Designing a nanobody against Ignisphaera TrmB

Our target is the transcription regulator TrmB N-terminal domain-containing protein from Ignisphaera.

Here is its sequence: MSQQQDLVLKIVELLKYLEVLEGDEKTSHTLDELSKRWGVDADRARGILRKLRREGFVRRTRSGRYKLTLAAKVLIRIYKRVKR

And here is our starting nanobody, numbered sequentially along the chain: EVQLVESGGGVVQPGGSLRLSCAASGFTISSYAMYWYRQAAGIERELIASIFRGGLIVYVDSVKGRFTISRDNSENTMYLQMNSLRAEDTGLYYCASFDDGYDSDDLSPNYWGQGTLVTVSS

Computed backbone of the complex, before any changes:
Amino acid sequence: MSQQQDLVLKIVELLKYLEVLEGDEKTSHTLDELSKRWGVDADRARGILRKLRREGFVRRTRSGRYKLTLAAKVLIRIYKRVKR
Amino acid sequence: EVQLVESGGGVVQPGGSLRLSCAASGFTISSYAMYWYRQAAGIERELIASIFRGGLIVYVDSVKGRFTISRDNSENTMYLQMNSLRAEDTGLYYCASFDDGYDSDDLSPNYWGQGTLVTVSS
Repeated sequence: MSQQQDLVLKIVELLKYLEVLEGDEKTSHTLDELSKRWGVDADRARGILRKLRREGFVRRTRSGRYKLTLAAKVLIRIYKRVKR
Repeated sequence: EVQLVESGGGVVQPGGSLRLSCAASGFTISSYAMYWYRQAAGIERELIASIFRGGLIVYVDSVKGRFTISRDNSENTMYLQMNSLRAEDTGLYYCASFDDGYDSDDLSPNYWGQGTLVTVSS
């Protein structure tokens, strides 16, 4: 199994969490807000954020909130185009 | 200062191959998403390939299976291997990236190379 295919499966799984944040009225979120939006507890939300930050899809702001990077927005746009 | 310099373009017959390079300076390419765009005459630049920070690679359908994006972090260089070239692949090819913290409503990269011309002609 190629490393690229395994990475694709992991990112596609995480894409559902990224899409929740796209187009939101708020452009940045606290951990608690993300926990609620994703329907997971705080520990799980922290784990999701750690993965998203490692991949470069979410960044932590100076005030400790989280927002999508432009890379994440481009990824979402590409995957929406493919899924049509 | 961020600079992106493409090279490797040229004239090739249909079915041929070319390998493009994008040498980057002023930032570490493995820390950012990197992109290949192309622009045919009279058409907007179109995204054709992406490589994201974690190594995820995504292609548009028109090049999937024919083009391969890669990067060499030790040389701070991204590549596009183009095989089975067709006349519709003719155009100016750009590498591109985003500035950290840059926000764009149309999702356009803010750093671009000057482009390298690929001509597929019999």

All the structures and outcomes we discuss are predictions, and none has been checked by experiment.

We begin with three replacements in the nanobody, G55->L, L56->V and D106->W, which together are expected to hurt. In the parent sequence, our best design so far, L56 of CDR2 nestles among the target's L7, V8, I11 and L75. A shorter valine may fill that hydrophobic patch less well, but the variant cannot be placed reliably, so we cannot assign blame.

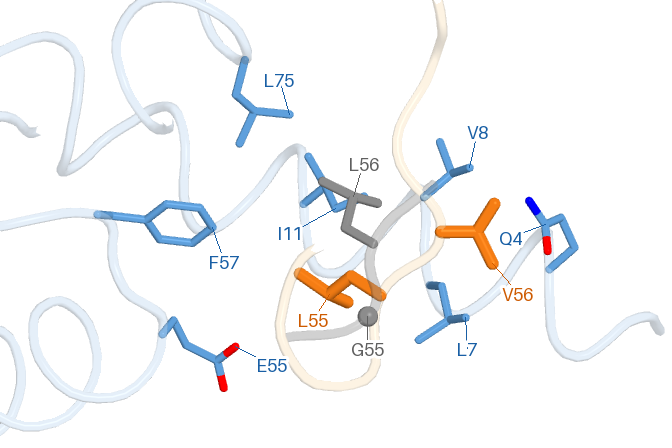
L56->V and G55->L near target L7, V8, I11 and L75, with old side chains gray, new ones orange and target residues blue. Dashes in these pictures mark polar contacts in a single prediction; the description keeps to bonds found in a majority of the models.

Next comes F98->L in CDR3, expected to make little difference. The phenylalanine rests on target L70 and V74. Leucine keeps only L70, which the binder's L107 now also reaches, so a smaller hydrophobic group seems adequate here. We keep the parent sequence, as we do whenever a step brings no gain.

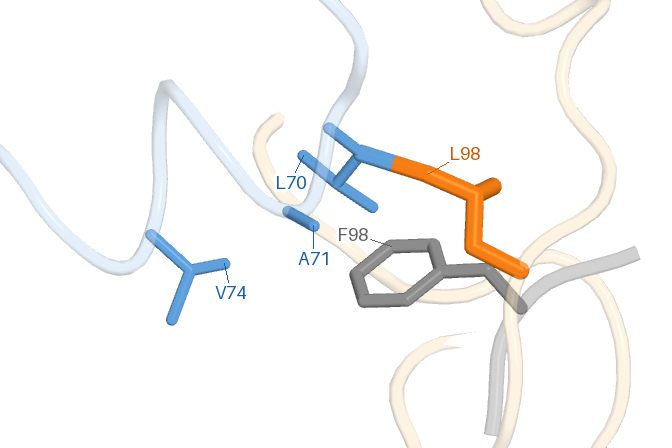
F98->L beside target L70, A71 and V74.

In CDR1, T28->A should neither help nor hurt. Neither threonine nor alanine makes lasting contact with the target, which probably explains the indifference.

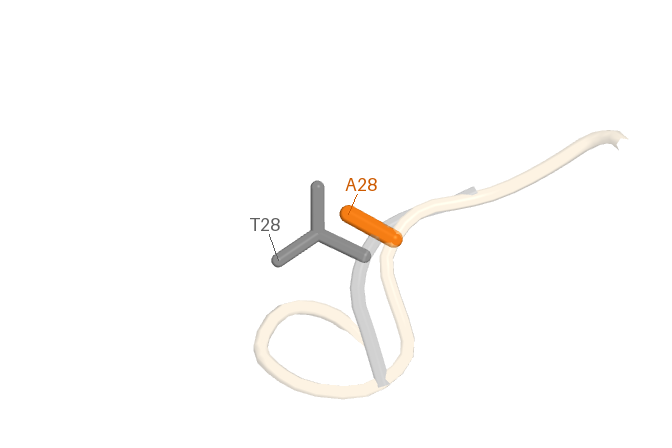
T28->A, with no target residue near enough to show.

Back in CDR3, Y102->S is expected to be neutral. The tyrosine ring leans on target L70, while serine only grazes it. Apparently the ring is dispensable, perhaps helped by a new salt bridge from binder D105 to target K73.

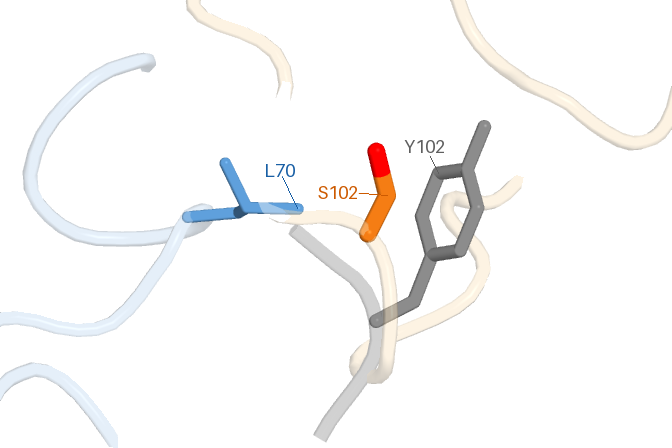
Y102->S next to target L70.

With G55->H in CDR2, we expect no real change. Glycine brushes the target's Q4 and L7, and histidine brushes its E55 instead. There seems to be room for a side chain, though this one finds little to hold.

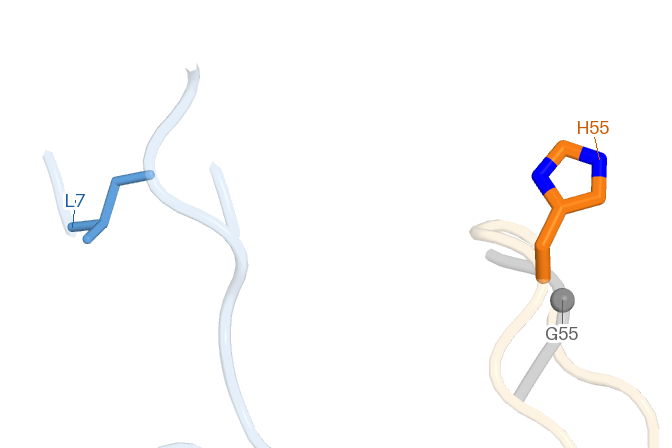
G55->H near target L7.

Now we combine Y35->W, R53->H and D103->V, one in each CDR, and the set is expected to hurt. In the parent sequence, Y35 lies against target V74, R53 hydrogen-bonds to the backbone of the target's own R53, and D103 forms a salt bridge with target K73. Valine cannot keep that charge pair, but with no trustworthy model of the new complex, this is only one possible cause.

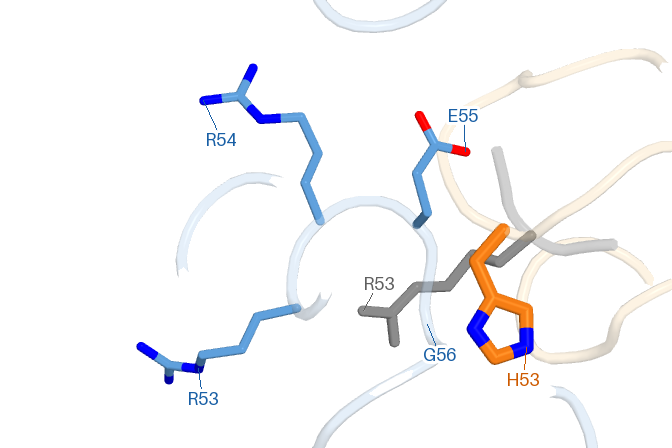
Binder R53->H facing target R53, R54, E55 and G56.

The CDR2 replacement I57->T should leave things about as they are. Isoleucine touches target Q4 and hydrogen-bonds to it through the backbone. Threonine keeps neither contact, suggesting that this attachment matters little.

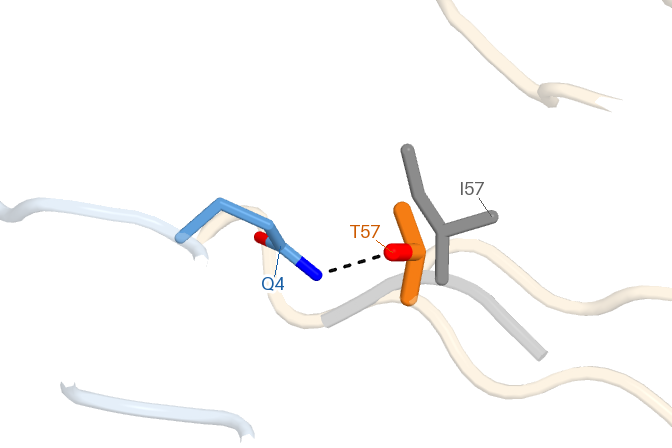
I57->T alongside target Q4.

Our next step makes D100->E, Y102->S and N110->H in CDR3, and it is expected to help. D100 has no regular partner, whereas E100 lies against target T69 and L70 and hydrogen-bonds to the backbone of L70 and A71. S102 lets go of target L70, and H110 only skims it. Plausibly, glutamate's extra methylene brings its carboxylate to the start of a helix, where free backbone NH groups welcome an acid, though the step does not isolate this effect. All three replacements enter the parent sequence.

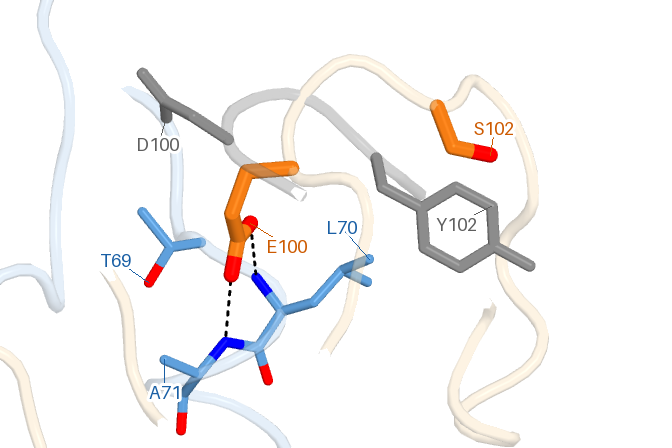
D100->E and Y102->S with target T69, L70 and A71.

Taken alone, Y35->W in CDR1 is expected to hurt. Tryptophan keeps tyrosine's contact with target V74 and adds A71, and binder G54 gains a hydrogen bond to target E55. But the binder's L56, V58 and E100 lose their packing against target L75, I78 and T69, respectively. The larger ring may be wedging nearby surfaces apart.

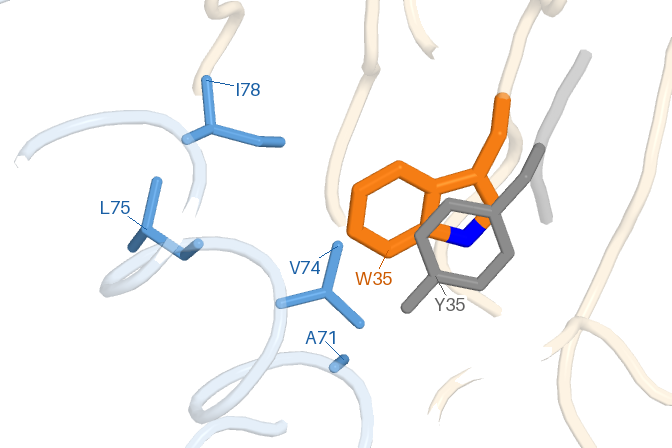
Y35->W among target A71, V74, L75 and I78.

We turn to G54->D and V58->L in CDR2, with L107->G in CDR3. These are expected to hurt badly, and no dependable binding arrangement emerges. In the parent sequence, V58 meets target I78, and L107 covers target L70, K73 and R77. Glycine would strip away that cover, while aspartate at 54 would put an acid near target E55. Any of the three could contribute.

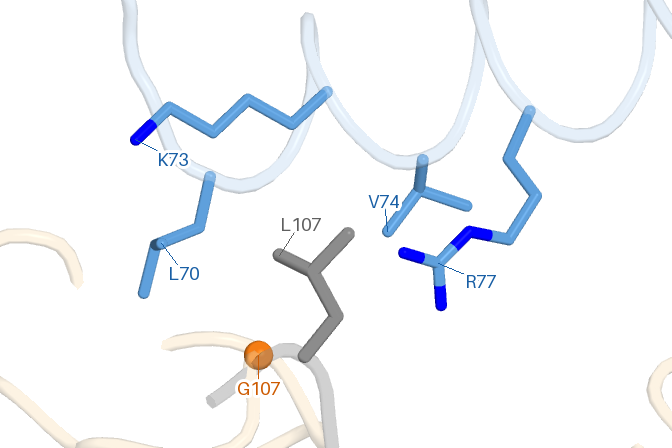
L107->G overlaid on the earlier pose, near target L70, K73, V74 and R77.

From R53->Q, L56->R and D99->Y, we expect severe harm. The binder's R53 and D99 make only glancing contacts in the parent sequence, but L56 is tucked against target I11, F57 and L75. Burying a charged arginine among those greasy side chains would probably be costly. That remains a guess, since the variant finds no convincing position on the target.

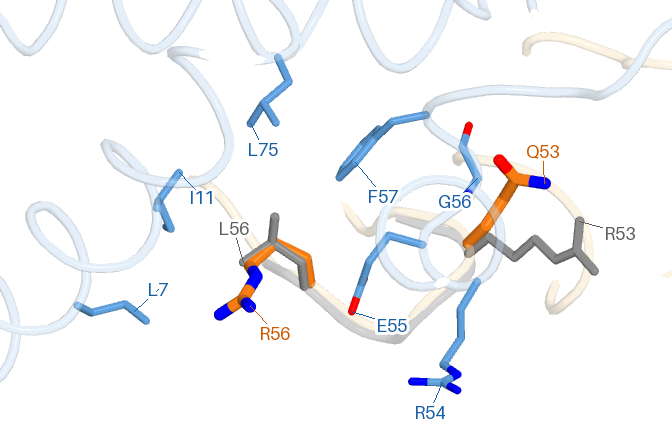
L56->R and R53->Q superimposed on the earlier pose, near target I11, E55, F57 and L75.

Together, G54->A, L56->G and E100->D are expected to come out even. Binder position 56 gives up its packing against target I11, F57 and L75, and position 100 loses its grip on target T69 through A71. In return, A54 settles against target R54 and E55, and the binder's backbone from 53 through 56 gains hydrogen bonds to E55. These gains may offset the losses. The parent sequence stays.

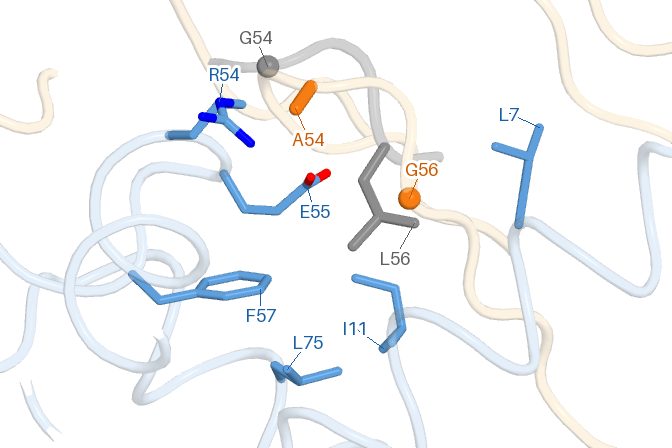
L56->G and G54->A with target I11, R54, E55, F57 and L75.

The single CDR2 replacement F52->H is expected to help. Phenylalanine spans target F57, A71 and L75, while histidine keeps only F57. The binder's Y35, L56 and V58 also come away from target V74, L75 and I78, respectively. What we gain is hydrogen bonding: binder R53 pairs backbone to backbone with target E55, and the backbone of binder G54 bonds to both target R54 and E55. Perhaps the smaller, more polar ring lets CDR2 sit closer to the end of that target helix. We carry H52 forward.

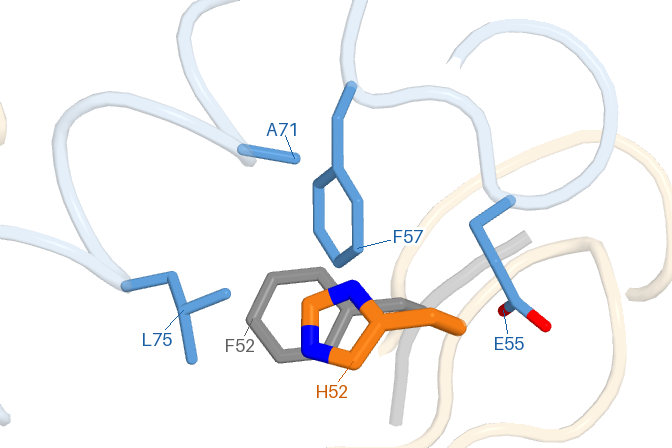
F52->H amid target E55, F57, A71 and L75.

Now take G54->H, F98->I and E100->S, a combination expected to hurt a great deal. In the parent sequence, G54 bonds to target R54 and E55, F98 rests on target L70 and V74, and E100 reaches the backbone of target L70 and A71. Histidine could crowd the first site, branched isoleucine could fit the second poorly, and serine is probably too short for the third. The modelled complex is too uncertain to tell these apart.

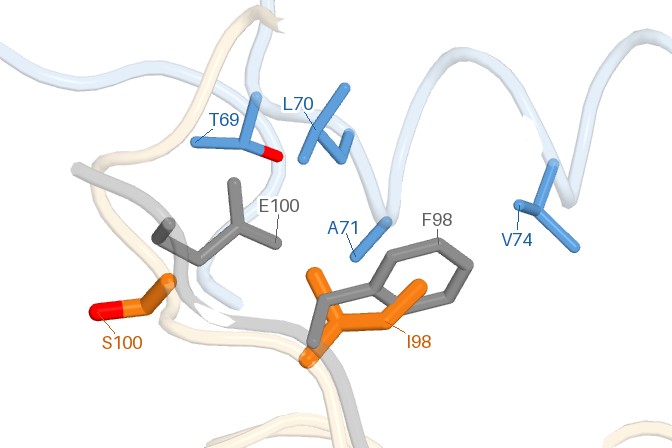
E100->S and F98->I placed on the earlier pose, beside target T69, L70, A71 and V74.

Within CDR3, F98->W, L107->Q and H110->F are also expected to hurt considerably. The parent's F98 and L107 share one face of a target helix, covering L70, K73, V74 and R77 between them, while H110 hardly reaches L70. Two bigger rings might overfill that space, and glutamine would bring a polar amide where leucine packs. Again we lack a reliable structure to confirm either idea.

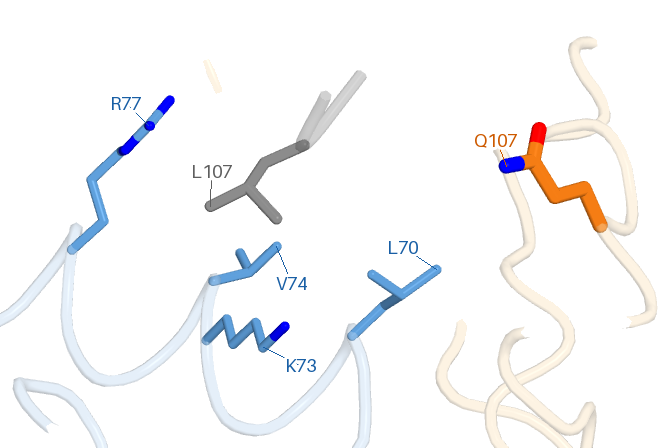
L107->Q set on the earlier pose, facing target L70, K73, V74 and R77.

The step with G55->Y, L56->Q and F98->I is expected to hurt sharply, and here the nanobody shifts on the target. Y55 finds target L7 and E55, but Q56 loses leucine's hold on target L7, I11, E55 and F57, and I98 leaves target L70 and V74. The binder's L47, H52 and R53 lose contacts too. CDR3 picks up new bonds to target R59 and R62, which apparently cannot make up for the loss of both hydrophobic anchors.

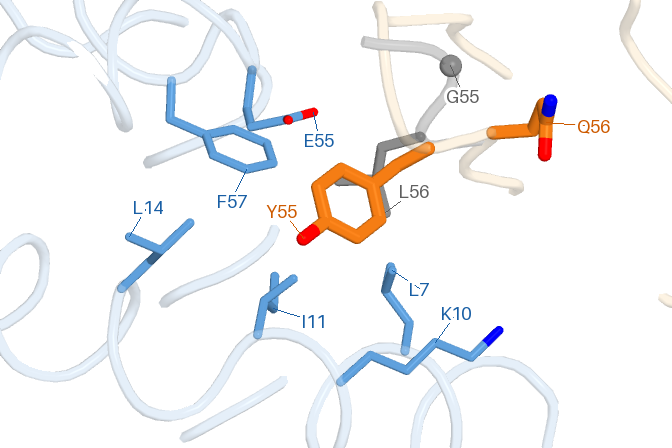
L56->Q and G55->Y near target L7, I11, E55 and F57, with the old binder overlaid on the new pose.

Consider next R53->N in CDR2, with G101->E and S108->T in CDR3, which are expected to help. Asparagine keeps arginine's backbone bond to target E55 and its packing against E55 and G56. E101 just brushes target R59, position 108 has no lasting contact before or after, and binder G55 gains a backbone hydrogen bond to target E55. That extra bond, or a loose attraction between E101 and the target's arginine, may contribute, but the contacts do not clearly explain the gain. All three join the parent sequence.

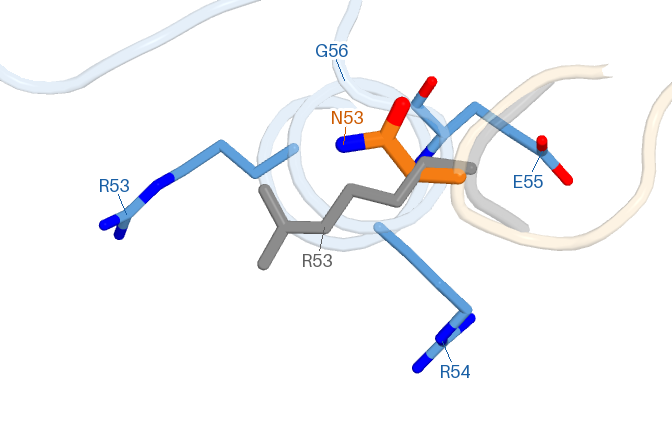
Binder R53->N opposite target R53, R54, E55 and G56.

In CDR2, H52->W, N53->R and I57->T are expected to hurt greatly. Where histidine touches only target F57, tryptophan also spreads over G56, A71, A72 and L75, and the binder's Y35 and F98 gain contacts with A71. Arginine keeps the backbone bond to target E55 and adds a bond to the backbone of target R53, while binder position 57 stays at the margin. Yet binder G54 loses its bond to target R54, G55 its bond to E55, and L56 its packing against E55. The bulky ring may be prying the loop away, which would fit the earlier preference for histidine over phenylalanine, although it is not isolated here. We keep the parent sequence.

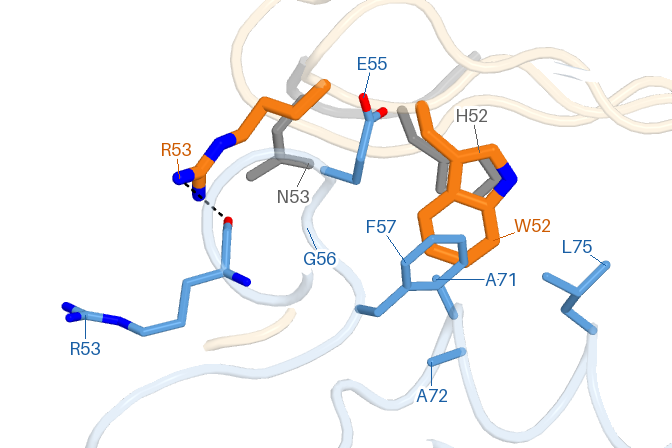
H52->W and N53->R with target R53, E55, F57, A71 and L75.

Our best design therefore carries F52->H, R53->N, D100->E, G101->E, Y102->S, S108->T and N110->H. Its interface is modelled with confidence and is predicted to be far better than the one we started with.

Here is its sequence: EVQLVESGGGVVQPGGSLRLSCAASGFTISSYAMYWYRQAAGIERELIASIHNGGLIVYVDSVKGRFTISRDNSENTMYLQMNSLRAEDTGLYYCASFDEESDSDDLTPHYWGQGTLVTVSS

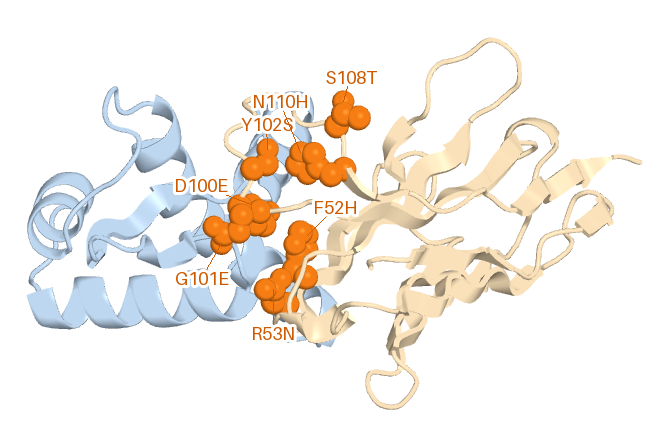
The whole final complex, with the target pale blue, the binder pale orange and the side chains that differ from the start as orange spheres.

So what does this target want from a binder? The predictions favor a CDR2 whose backbone, from 53 through 56, hydrogen-bonds to target R54 and E55, with a modest histidine at 52 against target F57 and a small residue at 54. They favor glutamate at 100, long enough to reach the backbone of target L70 and A71. Around these polar contacts they favor hydrophobic side chains: L56 on target I11 and F57, V58 on L75 and Y79, framework L47 on I78, and F98 and L107 along the helix from L70 to R77. They argue against tryptophan at 35 and, less certainly because those replacements come in groups, against tryptophan at 52, aspartate or histidine at 54, arginine or glutamine at 56, isoleucine at 98, and giving up leucine at 107.